# Side-chain swaps in a minibinder for an RNA 2',3'-cyclic phosphodiesterase

The target is an RNA 2',3'-cyclic phosphodiesterase from Pseudomonadaceae, and the binder is a 75-residue protein with three helices. All structures and binding effects described here come from computation, and none has been measured.

Target sequence: MPRLFIALELPEPVKQALLQLAEPMPGARWQSAEQLHLTLRFVGEVAAGQVEQVIAALTSLRFRDFTLTVKGMGWFGPPRRPLALWAGVSPQAPLRRLKQQLDHLLAEAGIGPDRQGYKPHITLARLHGPQPGPEDYVQRHKDLRGPCFRVEHVSLFLSDLSEQGASYRVLGRYPCVEE

Starting binder: SREKLRKLLKKMLKLLDKLIASPDITDETMMEFFSLLQEAFRLLDSEDVSSSIREIFEELFDVFINLYFEYVERQ

Predicted complex (target, then binder):
């Protein structure tokens, strides 16, 4: 069954700047340039006919471009089991307006509401092993501000996991309106 | 082993779909997912996996990140 995922692709200069944040750290698996992104919506498993409905719905997306700045650093996980390092983005208001419009279009395509809260973030590394959180790293980057980038399109991804293998590809890119 | 990771990822993705649709995330379900995640980390680190498998895992992991924040806030 196909699975759908909607995200912002990051420009190459932004990816390169984020990659420079990587440093040797026990248990850390740092994201590659191909893995860096900012998720807008996880749709999940859909019927084959729904894929076409989602594609059609997203052609109605109308948004003005805006700029996001990478800002802030955090980590999370249960006590003594850190799971990820992440970078935040600012300002959140235009991003959340885009998310709301996206969720509305998806509802018109028969995709249920996003029932969970939305915490925009860019995952920098996954963390493995029982250990205290990476407080020293986060403290050293607590004032992270930059790079910035223009949000000019939204990308729809298709993933499939079958006995023949796995695939992950862009189905469409939906540009902002020109004004 | 690649078959083992593929089956594990399919199981985790199905569980995530249930968690996204559910108004309640129980401790049992969260602990089940943590157990599966630990095994996935081990296999991803010890196996030669395709870029597609890695990207599917990153999709799964980002979804779990959001669910975990929501679960903690509700406690």
């Amino acid at each position: 069954m196909p699975r759908l995922f909607i995200a912002l692709e990051l420009p190459e200069p932004v990816k390169q700047a984020l990659l420079q944040l990587a440093e040797p750290m026990p248990g850390a698996r740092w994201q590659s340039a191909e893995q860096l992104h900012l998720t807008l919506r996880f749709v999940g498993e859909v019927a084959a006919g729904q894929v076409e409905q989602v594609i059609a719905a997203l052609t109605s997306l109308r948004f003005r471009d805006f700029t996001l700045t990478v800002k802030g650093m955090g980590w999370f996980g249960p006590p003594r089991r850190p799971l990820a390092l992440w970078a935040g983005v600012s300002p959140q208001a235009p991003l959340r307006r885009l998310k709301q419009q996206l969720d509305h279009l998806l509802a018109e395509a028969g995709i249920g509401p996003d029932r969970q809260g939305y915490k925009p973030h860019i995952t920098l590394a996954r963390l493995h092993g029982p250990q205290p959180g990476p407080e020293d790293y986060v403290q050293r980057h607590k004032d992270l501000r930059g790079p910035c980038f223009r949000v000019e399109h939204v990308s729809l991804f298709l993933s499939d996991l079958s006995e023949q293998g796995a695939s992950y590809r862009v189905l469409g890119r939906y540009p902002c309106v020109e004004e | 082993s690649r078959e083992k990771l593929r089956k594990l990822l399919k199981k985790m993705l199905k569980l995530l779909d249930k968690l996204i649709a559910s108004p309640d995330i129980t401790d049992e379900t969260m602990m089940e997912f943590f157990s599966l995640l630990q095994e996935a980390f081990r296999l991803l680190d010890s196996e030669d996996v395709s870029s597609s498998i890695r990207e599917i895992f990153e999709e799964l992991f980002d979804v779990f990140i959001n669910l975990y924040f929501e679960y903690v806030e509700r406690q």

The site spans several of the target's strands and the loops around them. It offers aromatic side chains (F5, F42, F76, Y168), a polar cluster (H37, T39, T123), exposed arginines (R3, R29, R126) and a loop running from D114 to K119. The binder's third helix makes most of the contacts, flanked by the other two. Each trial applies one or more swaps to the incumbent, the best design up to that point, and is compared with it.

1. The first trial, D45A/I65V, is predicted to weaken binding greatly. In the starting binder, D45 on helix 2 forms salt bridges with the target's R29 and R126, while I65 on helix 3 rests against the target's F76 and H121. Alanine cannot pair with arginine, and valine offers the rings one carbon less. The variant has no reliable modelled placement, so its contacts are unknown and either swap could be responsible. The starting design remains the incumbent.

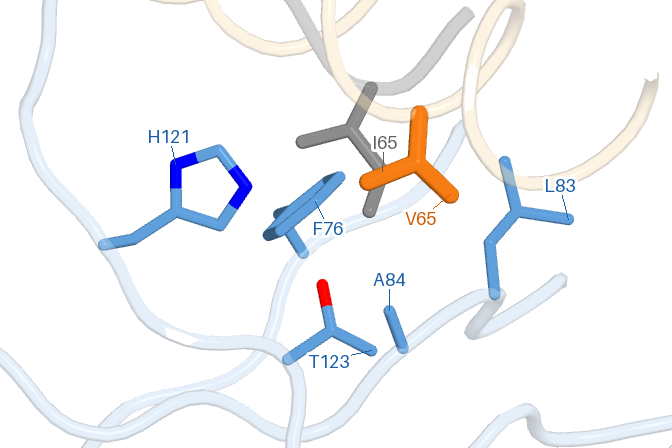
The I65V swap near target residues F76, H121 and T123, with the old side chain in gray, the new one in orange and the target's residues in blue. Only one of the repeated predictions is pictured each time, with dashes for its possible hydrogen bonds; the text follows the consensus of the predictions, so the two can differ.

2. With A21E/F61Y, binding is predicted to weaken sharply. The binder's A21, on helix 1, only grazes the target's R115, whereas F61 on helix 3 lies against the target's L83, A84 and R126. Tyrosine adds a hydroxyl that may lack room or a partner there. That is only an inference, since the variant cannot be placed with confidence and the new glutamate may also contribute. Both swaps are dropped.

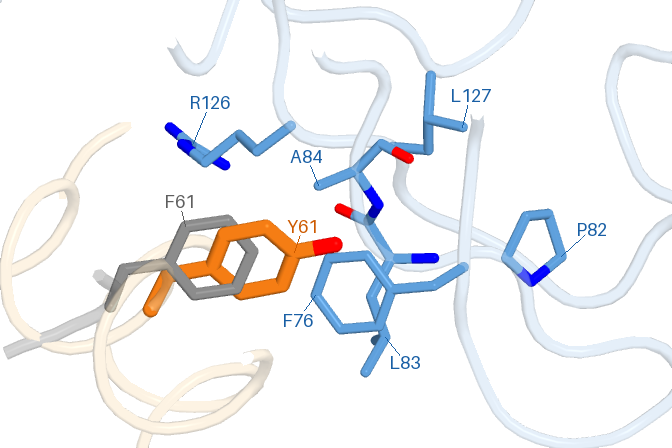
F61Y, with the variant overlaid on the earlier design's pose, near target residues L83, A84 and R126.

3. The adjacent helix 3 swaps E58D/E59F are predicted to strengthen binding. The binder's E58 hydrogen-bonds to the target's Q31 and touches Q35; the shorter aspartate bonds to Q35 instead. The binder's E59 hydrogen-bonds to the target's S159, but also holds its charge against F5 and F42. Phenylalanine gives up that bond and nestles among the target's F5, A7, H37, F157 and Y168. A ring plausibly suits these largely aromatic surroundings better than a carboxylate, although neither swap is tested alone. This variant becomes the incumbent.

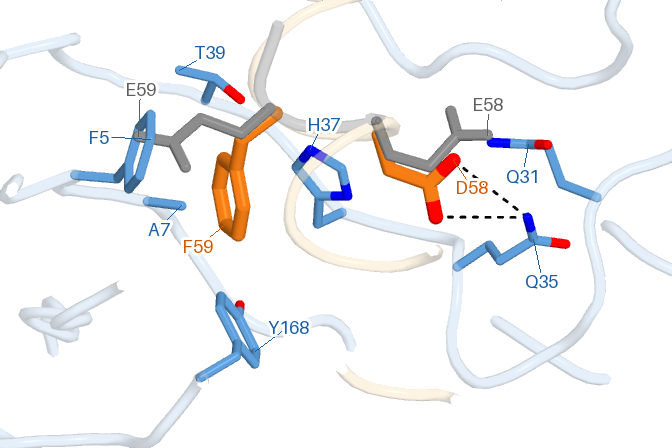
E58D/E59F with target residues F5, A7, Q31, Q35, H37 and Y168.

4. L19S/I20E, at the end of helix 1, is predicted to weaken binding substantially. In the incumbent, the backbone of L19 hydrogen-bonds to the target's Q116, and I20 covers the target's F42. Glutamate would replace that nonpolar cover with a charge, and serine may support the helix less well than leucine. No trustworthy placement emerges to distinguish these possibilities, and the pair is discarded.

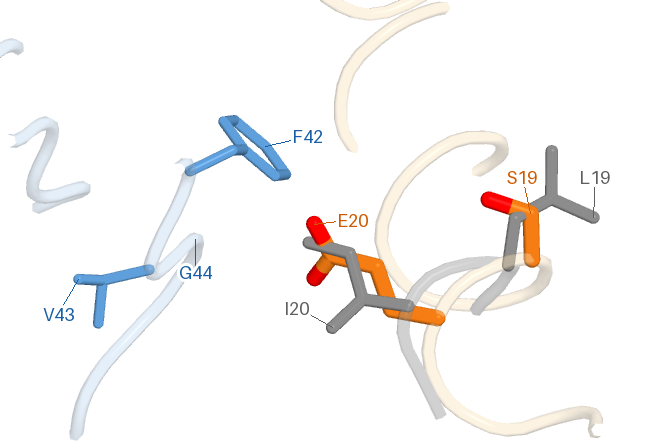
L19S/I20E, with the variant overlaid on the earlier design's pose, near target residues F42, V43 and G44.

5. The single helix 1 swap L9Q is predicted to weaken binding. The binder's L9 only brushes the target's L161, and glutamine makes no consistent contact at all. Yet the binder settles differently: its R6 loses hold of the target's S162 and G165, while its L13 reaches L161 and its I20 reaches G44 and R115. The leucine may help position the helix within the binder, which would let a residue with little direct contact influence the interface. L9 stays.

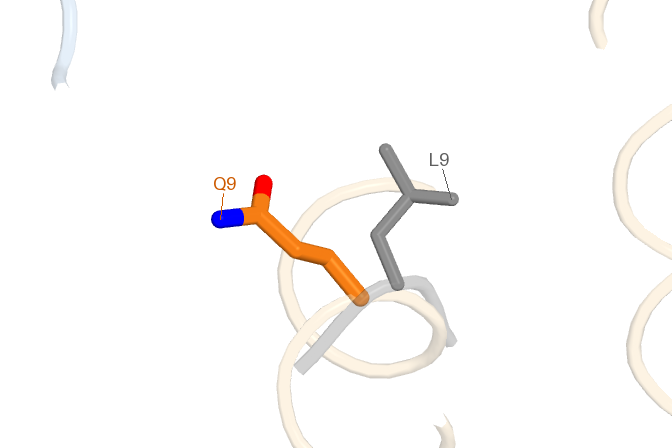
L9Q, with the old binder overlaid on the new pose and no target residue close enough to be drawn.

6. Near the end of helix 3, E70N is predicted to strengthen binding. Glutamate and asparagine both touch the target's Q116 and G117 and hydrogen-bond to the G117 backbone, so the local contacts do not explain the gain. Elsewhere, the binder's I20 adds a backbone-to-backbone hydrogen bond with the target's R115, and its N66 comes to rest against the target's K119. A shorter, neutral side chain may let this loop sit more snugly. N70 is carried forward in the new incumbent.

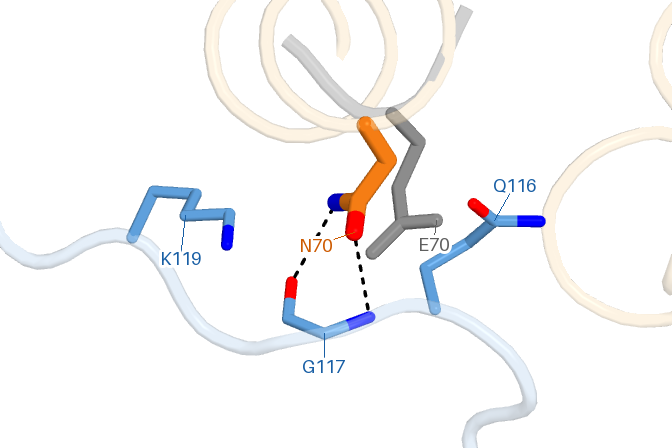
E70N beside target residues Q116, G117 and K119.

7. N66F, on helix 3, is predicted to weaken binding by a wide margin. The binder's asparagine hydrogen-bonds to the backbone of the target's G117 and K119 and lies against Y118 and K119. Phenylalanine touches the target's T39, Y118 and H121, but its ring cannot replace those bonds. Contacts also change elsewhere, with the binder's D58 gaining a salt bridge to the target's R126 and its L13 leaving F42. The likely lesson is that exposed loop backbone needs a polar partner more than added bulk. N66 is retained.

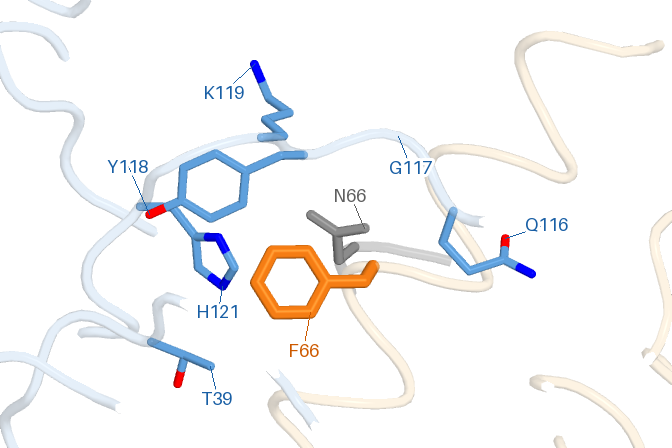
N66F among target residues T39, G117, Y118, K119 and H121.

8. F34I/I65L leaves predicted binding about the same. On helix 2, isoleucine meets the same target residues as phenylalanine, P78 and L83. On helix 3, leucine keeps the isoleucine's contacts with the target's F76, H121 and T123 and adds A84. The binder's Q38 gains a hydrogen bond to the target's R81, while its I20 loses the backbone bond to R115. Both positions seem to accept some change in nonpolar shape, but the incumbent is kept.

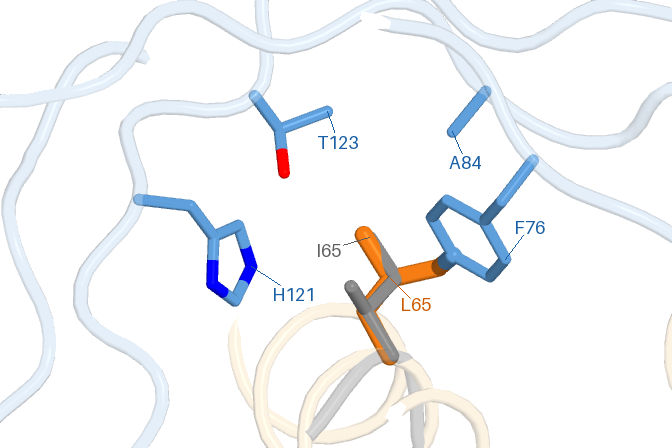
I65L against target residues F76, A84, H121 and T123.

9. For K10W/F64R, the prediction is much weaker binding. The binder's K10, on helix 1, leans on the target's L161, and F64, on helix 3, meets the target's F76. Tryptophan may be too bulky for the first position, and arginine brings a charge to an aromatic contact at the second. With no dependable placement for the variant, neither explanation can be singled out. Neither swap is adopted.

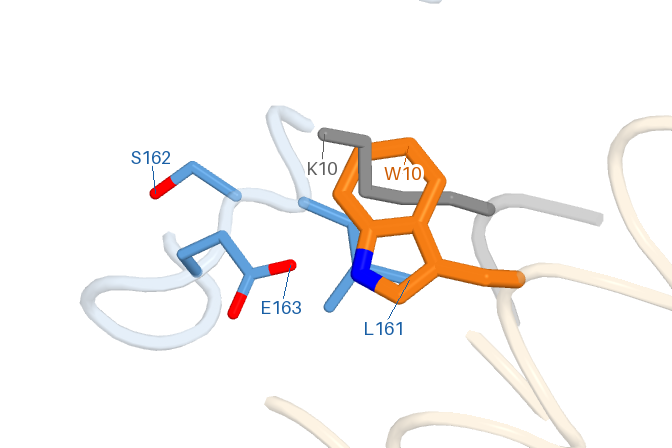
K10W near target residues L161, S162 and E163.

10. A21L/E55D is predicted to change binding little. At the binder's position 21, leucine skims the target's R115 just as alanine does. At position 55 on helix 3, aspartate touches the target's Y168 as glutamate does. One swap thus enlarges a side chain with little to engage, and the other shortens an acid while keeping its charge. Contacts from helix 1 to the target's F42 and R115 thin somewhat, and the incumbent stands.

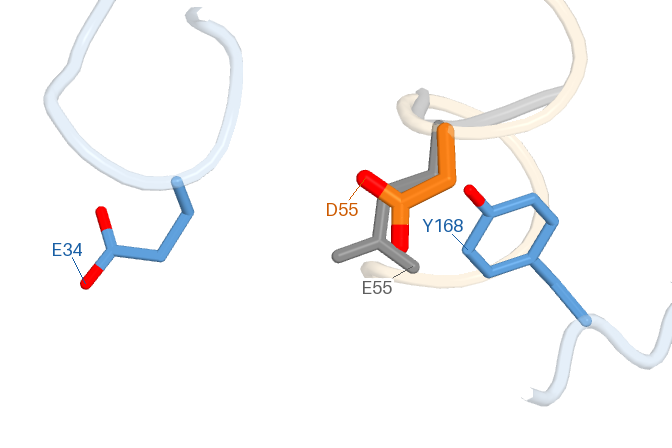
E55D near target residues E34 and Y168.

11. D62L, in the middle of helix 3, is predicted to weaken binding severely. The binder's aspartate hydrogen-bonds to the target's H37, T39 and T123. Leucine is similar in size but can form none of these bonds, and merely touches the target's T123 and R126. The binder also moves, its K10 leaving the target's L161 and its L13 trading F42 for L161. The aspartate probably both satisfies the polar cluster and fixes the position of the helix, and it is kept.

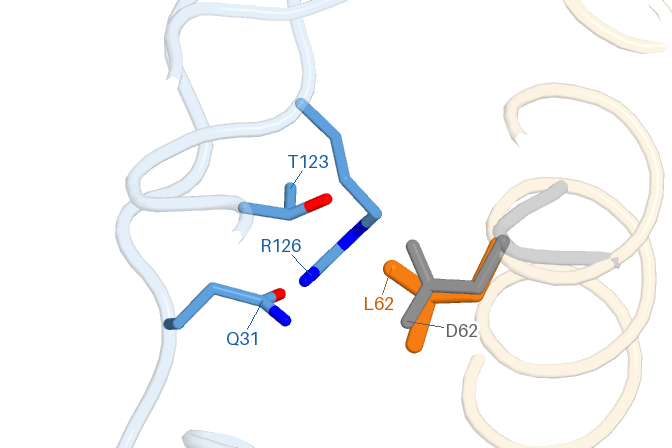
D62L, with the old binder overlaid on the new pose, near target residues Q31, T123 and R126.

12. E55F/F69M, both on helix 3, is predicted to strengthen binding. Where the binder's E55 touches the target's Y168, phenylalanine engages both F157 and Y168, although the binder's F59 loses its own contact with Y168. At position 69, methionine keeps the old ring's contacts with the target's W86 and K119 and also reaches H121. The binder's S52 gains a hydrogen bond to the target's A166 backbone. An aromatic partner for the aromatic patch and a flexible chain beside W86 are both plausible benefits, and the credit cannot be divided. The variant takes over as incumbent.

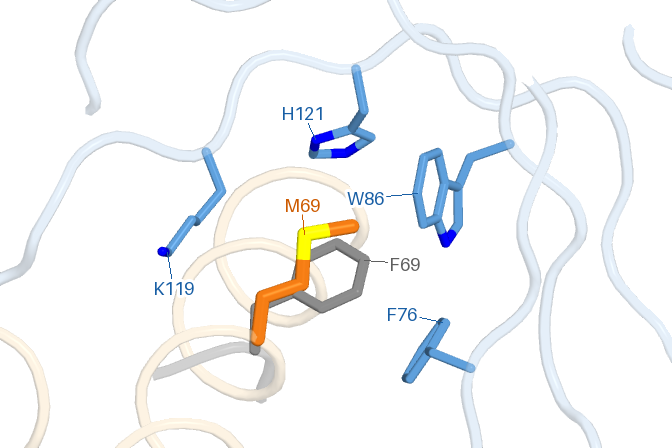
F69M among target residues F76, W86, K119 and H121.

13. Predicted binding is essentially unchanged by P23E/R74K. The binder's P23, in the loop after helix 1, lightly touches the target's R115 and Q116; glutamate lies against R115 without forming a salt bridge. At the end of helix 3, R74 hydrogen-bonds to the target's Q116, whereas lysine finds no lasting partner. Both effects could be small, or they could cancel. The pair is not carried forward.

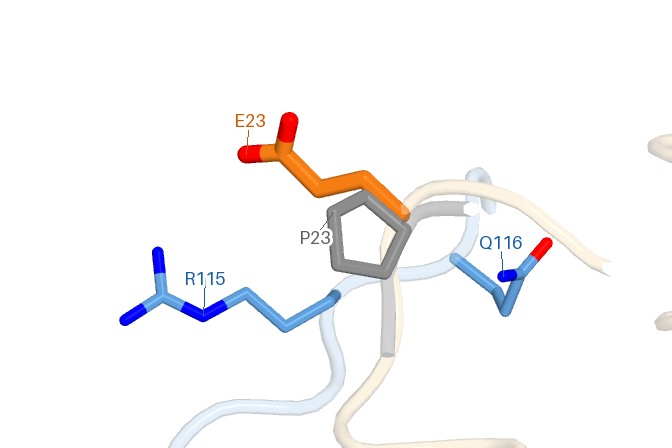
P23E beside target residues R115 and Q116.

14. P23E alone is predicted to leave binding much as it is. The glutamate again rests against the target's R115, showing that opposite charges placed side by side need not bring a benefit. Taken with the previous trial, this suggests that the hydrogen bond from the binder's R74 contributes little. The proline stays.

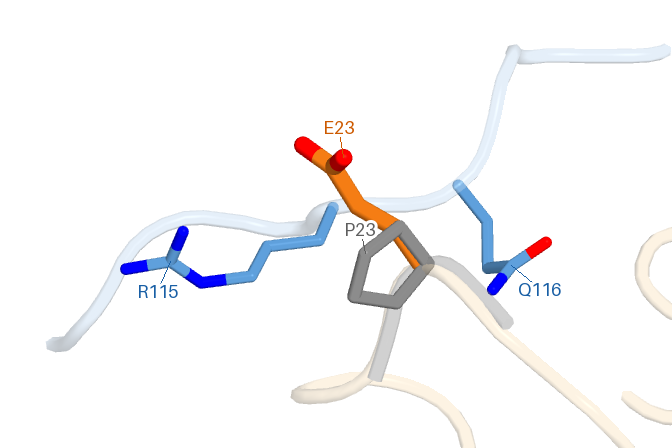
The single swap P23E with target residues R115 and Q116.

15. R54K/R74K, both on helix 3, has little predicted effect on binding. The binder's R54 sits near the target's R126, a like charge; lysine avoids that approach and just reaches the target's Q35. K74 again lacks the bond to the target's Q116. The binder's L16 gains contact with the target's F42, while its D45 and D62 fit less closely against R29 and H37, respectively. Easing the apparent repulsion yields no net gain here, so the incumbent holds.

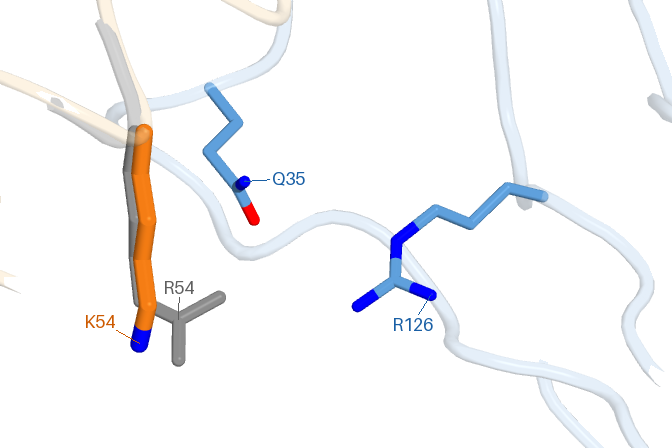
R54K near target residues Q35 and R126.

16. P23E/V63I is predicted neither to strengthen nor to weaken binding appreciably. The binder's E23 lies against the target's R115 as before, and isoleucine on helix 3 meets the target's F42 just as valine does. The extra carbon appears to fit but finds no new partner. Neither swap is kept.

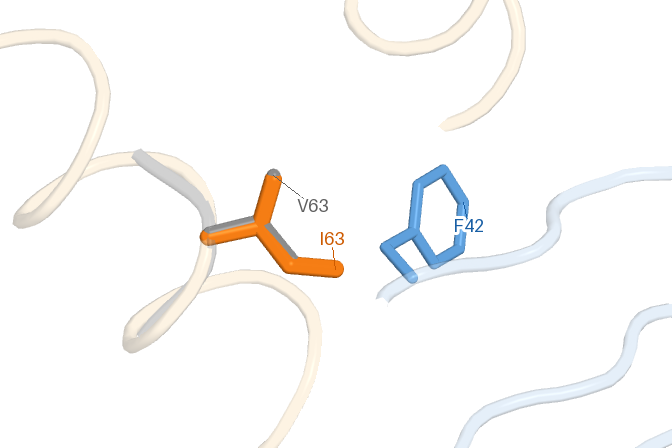
V63I against target residue F42.

The best design overall is the incumbent from trial 12, carrying E55F/E58D/E59F/F69M/E70N. It is predicted to bind much more strongly than the starting design, and its interface is modelled with confidence.

Final binder: SREKLRKLLKKMLKLLDKLIASPDITDETMMEFFSLLQEAFRLLDSEDVSSSIRFIFDFLFDVFINLYMNYVERQ

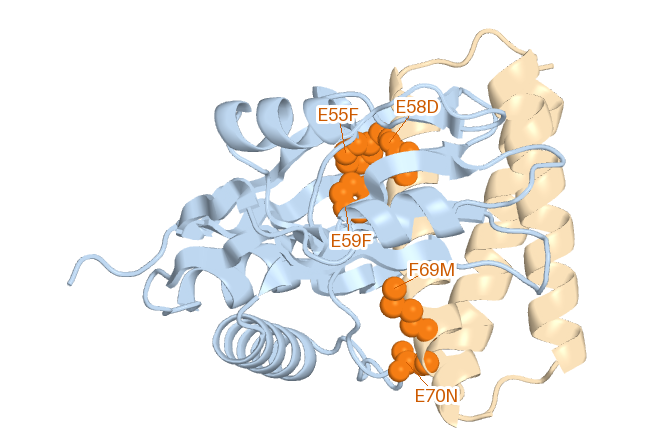
The final complex, with the target in pale blue, the binder in pale orange and the side chains that differ from the start shown as orange spheres.

The predictions favor a binder whose third helix matches the target's alternating polar and nonpolar patches. The clearest requirements are polar: an aspartate at binder position 62 for the target's H37, T39 and T123, and an asparagine at 66 for the backbone of the target's G117 and K119. At binder position 70, asparagine is preferred to glutamate beside that same loop.

Phenylalanines at binder positions 55 and 59 suit the patch formed by the target's F5, F157 and Y168, though they arrive with M69 and D58, respectively, and share the credit. Paired trials also argue, less decisively, for keeping the binder's nonpolar I20, F61 and F64, a leucine-sized side chain at 65, and D45 facing the target's R29 and R126. The swaps tried at binder positions 23, 34, 54, 63 and 74 make little predicted difference.

The main thing to avoid is replacing the hydrogen-bonding side chains at binder positions 62 and 66 with nonpolar ones. The predictions also caution against putting charges on the target's aromatic surfaces, and against making the binder's L9 polar, however slight its direct contact appears.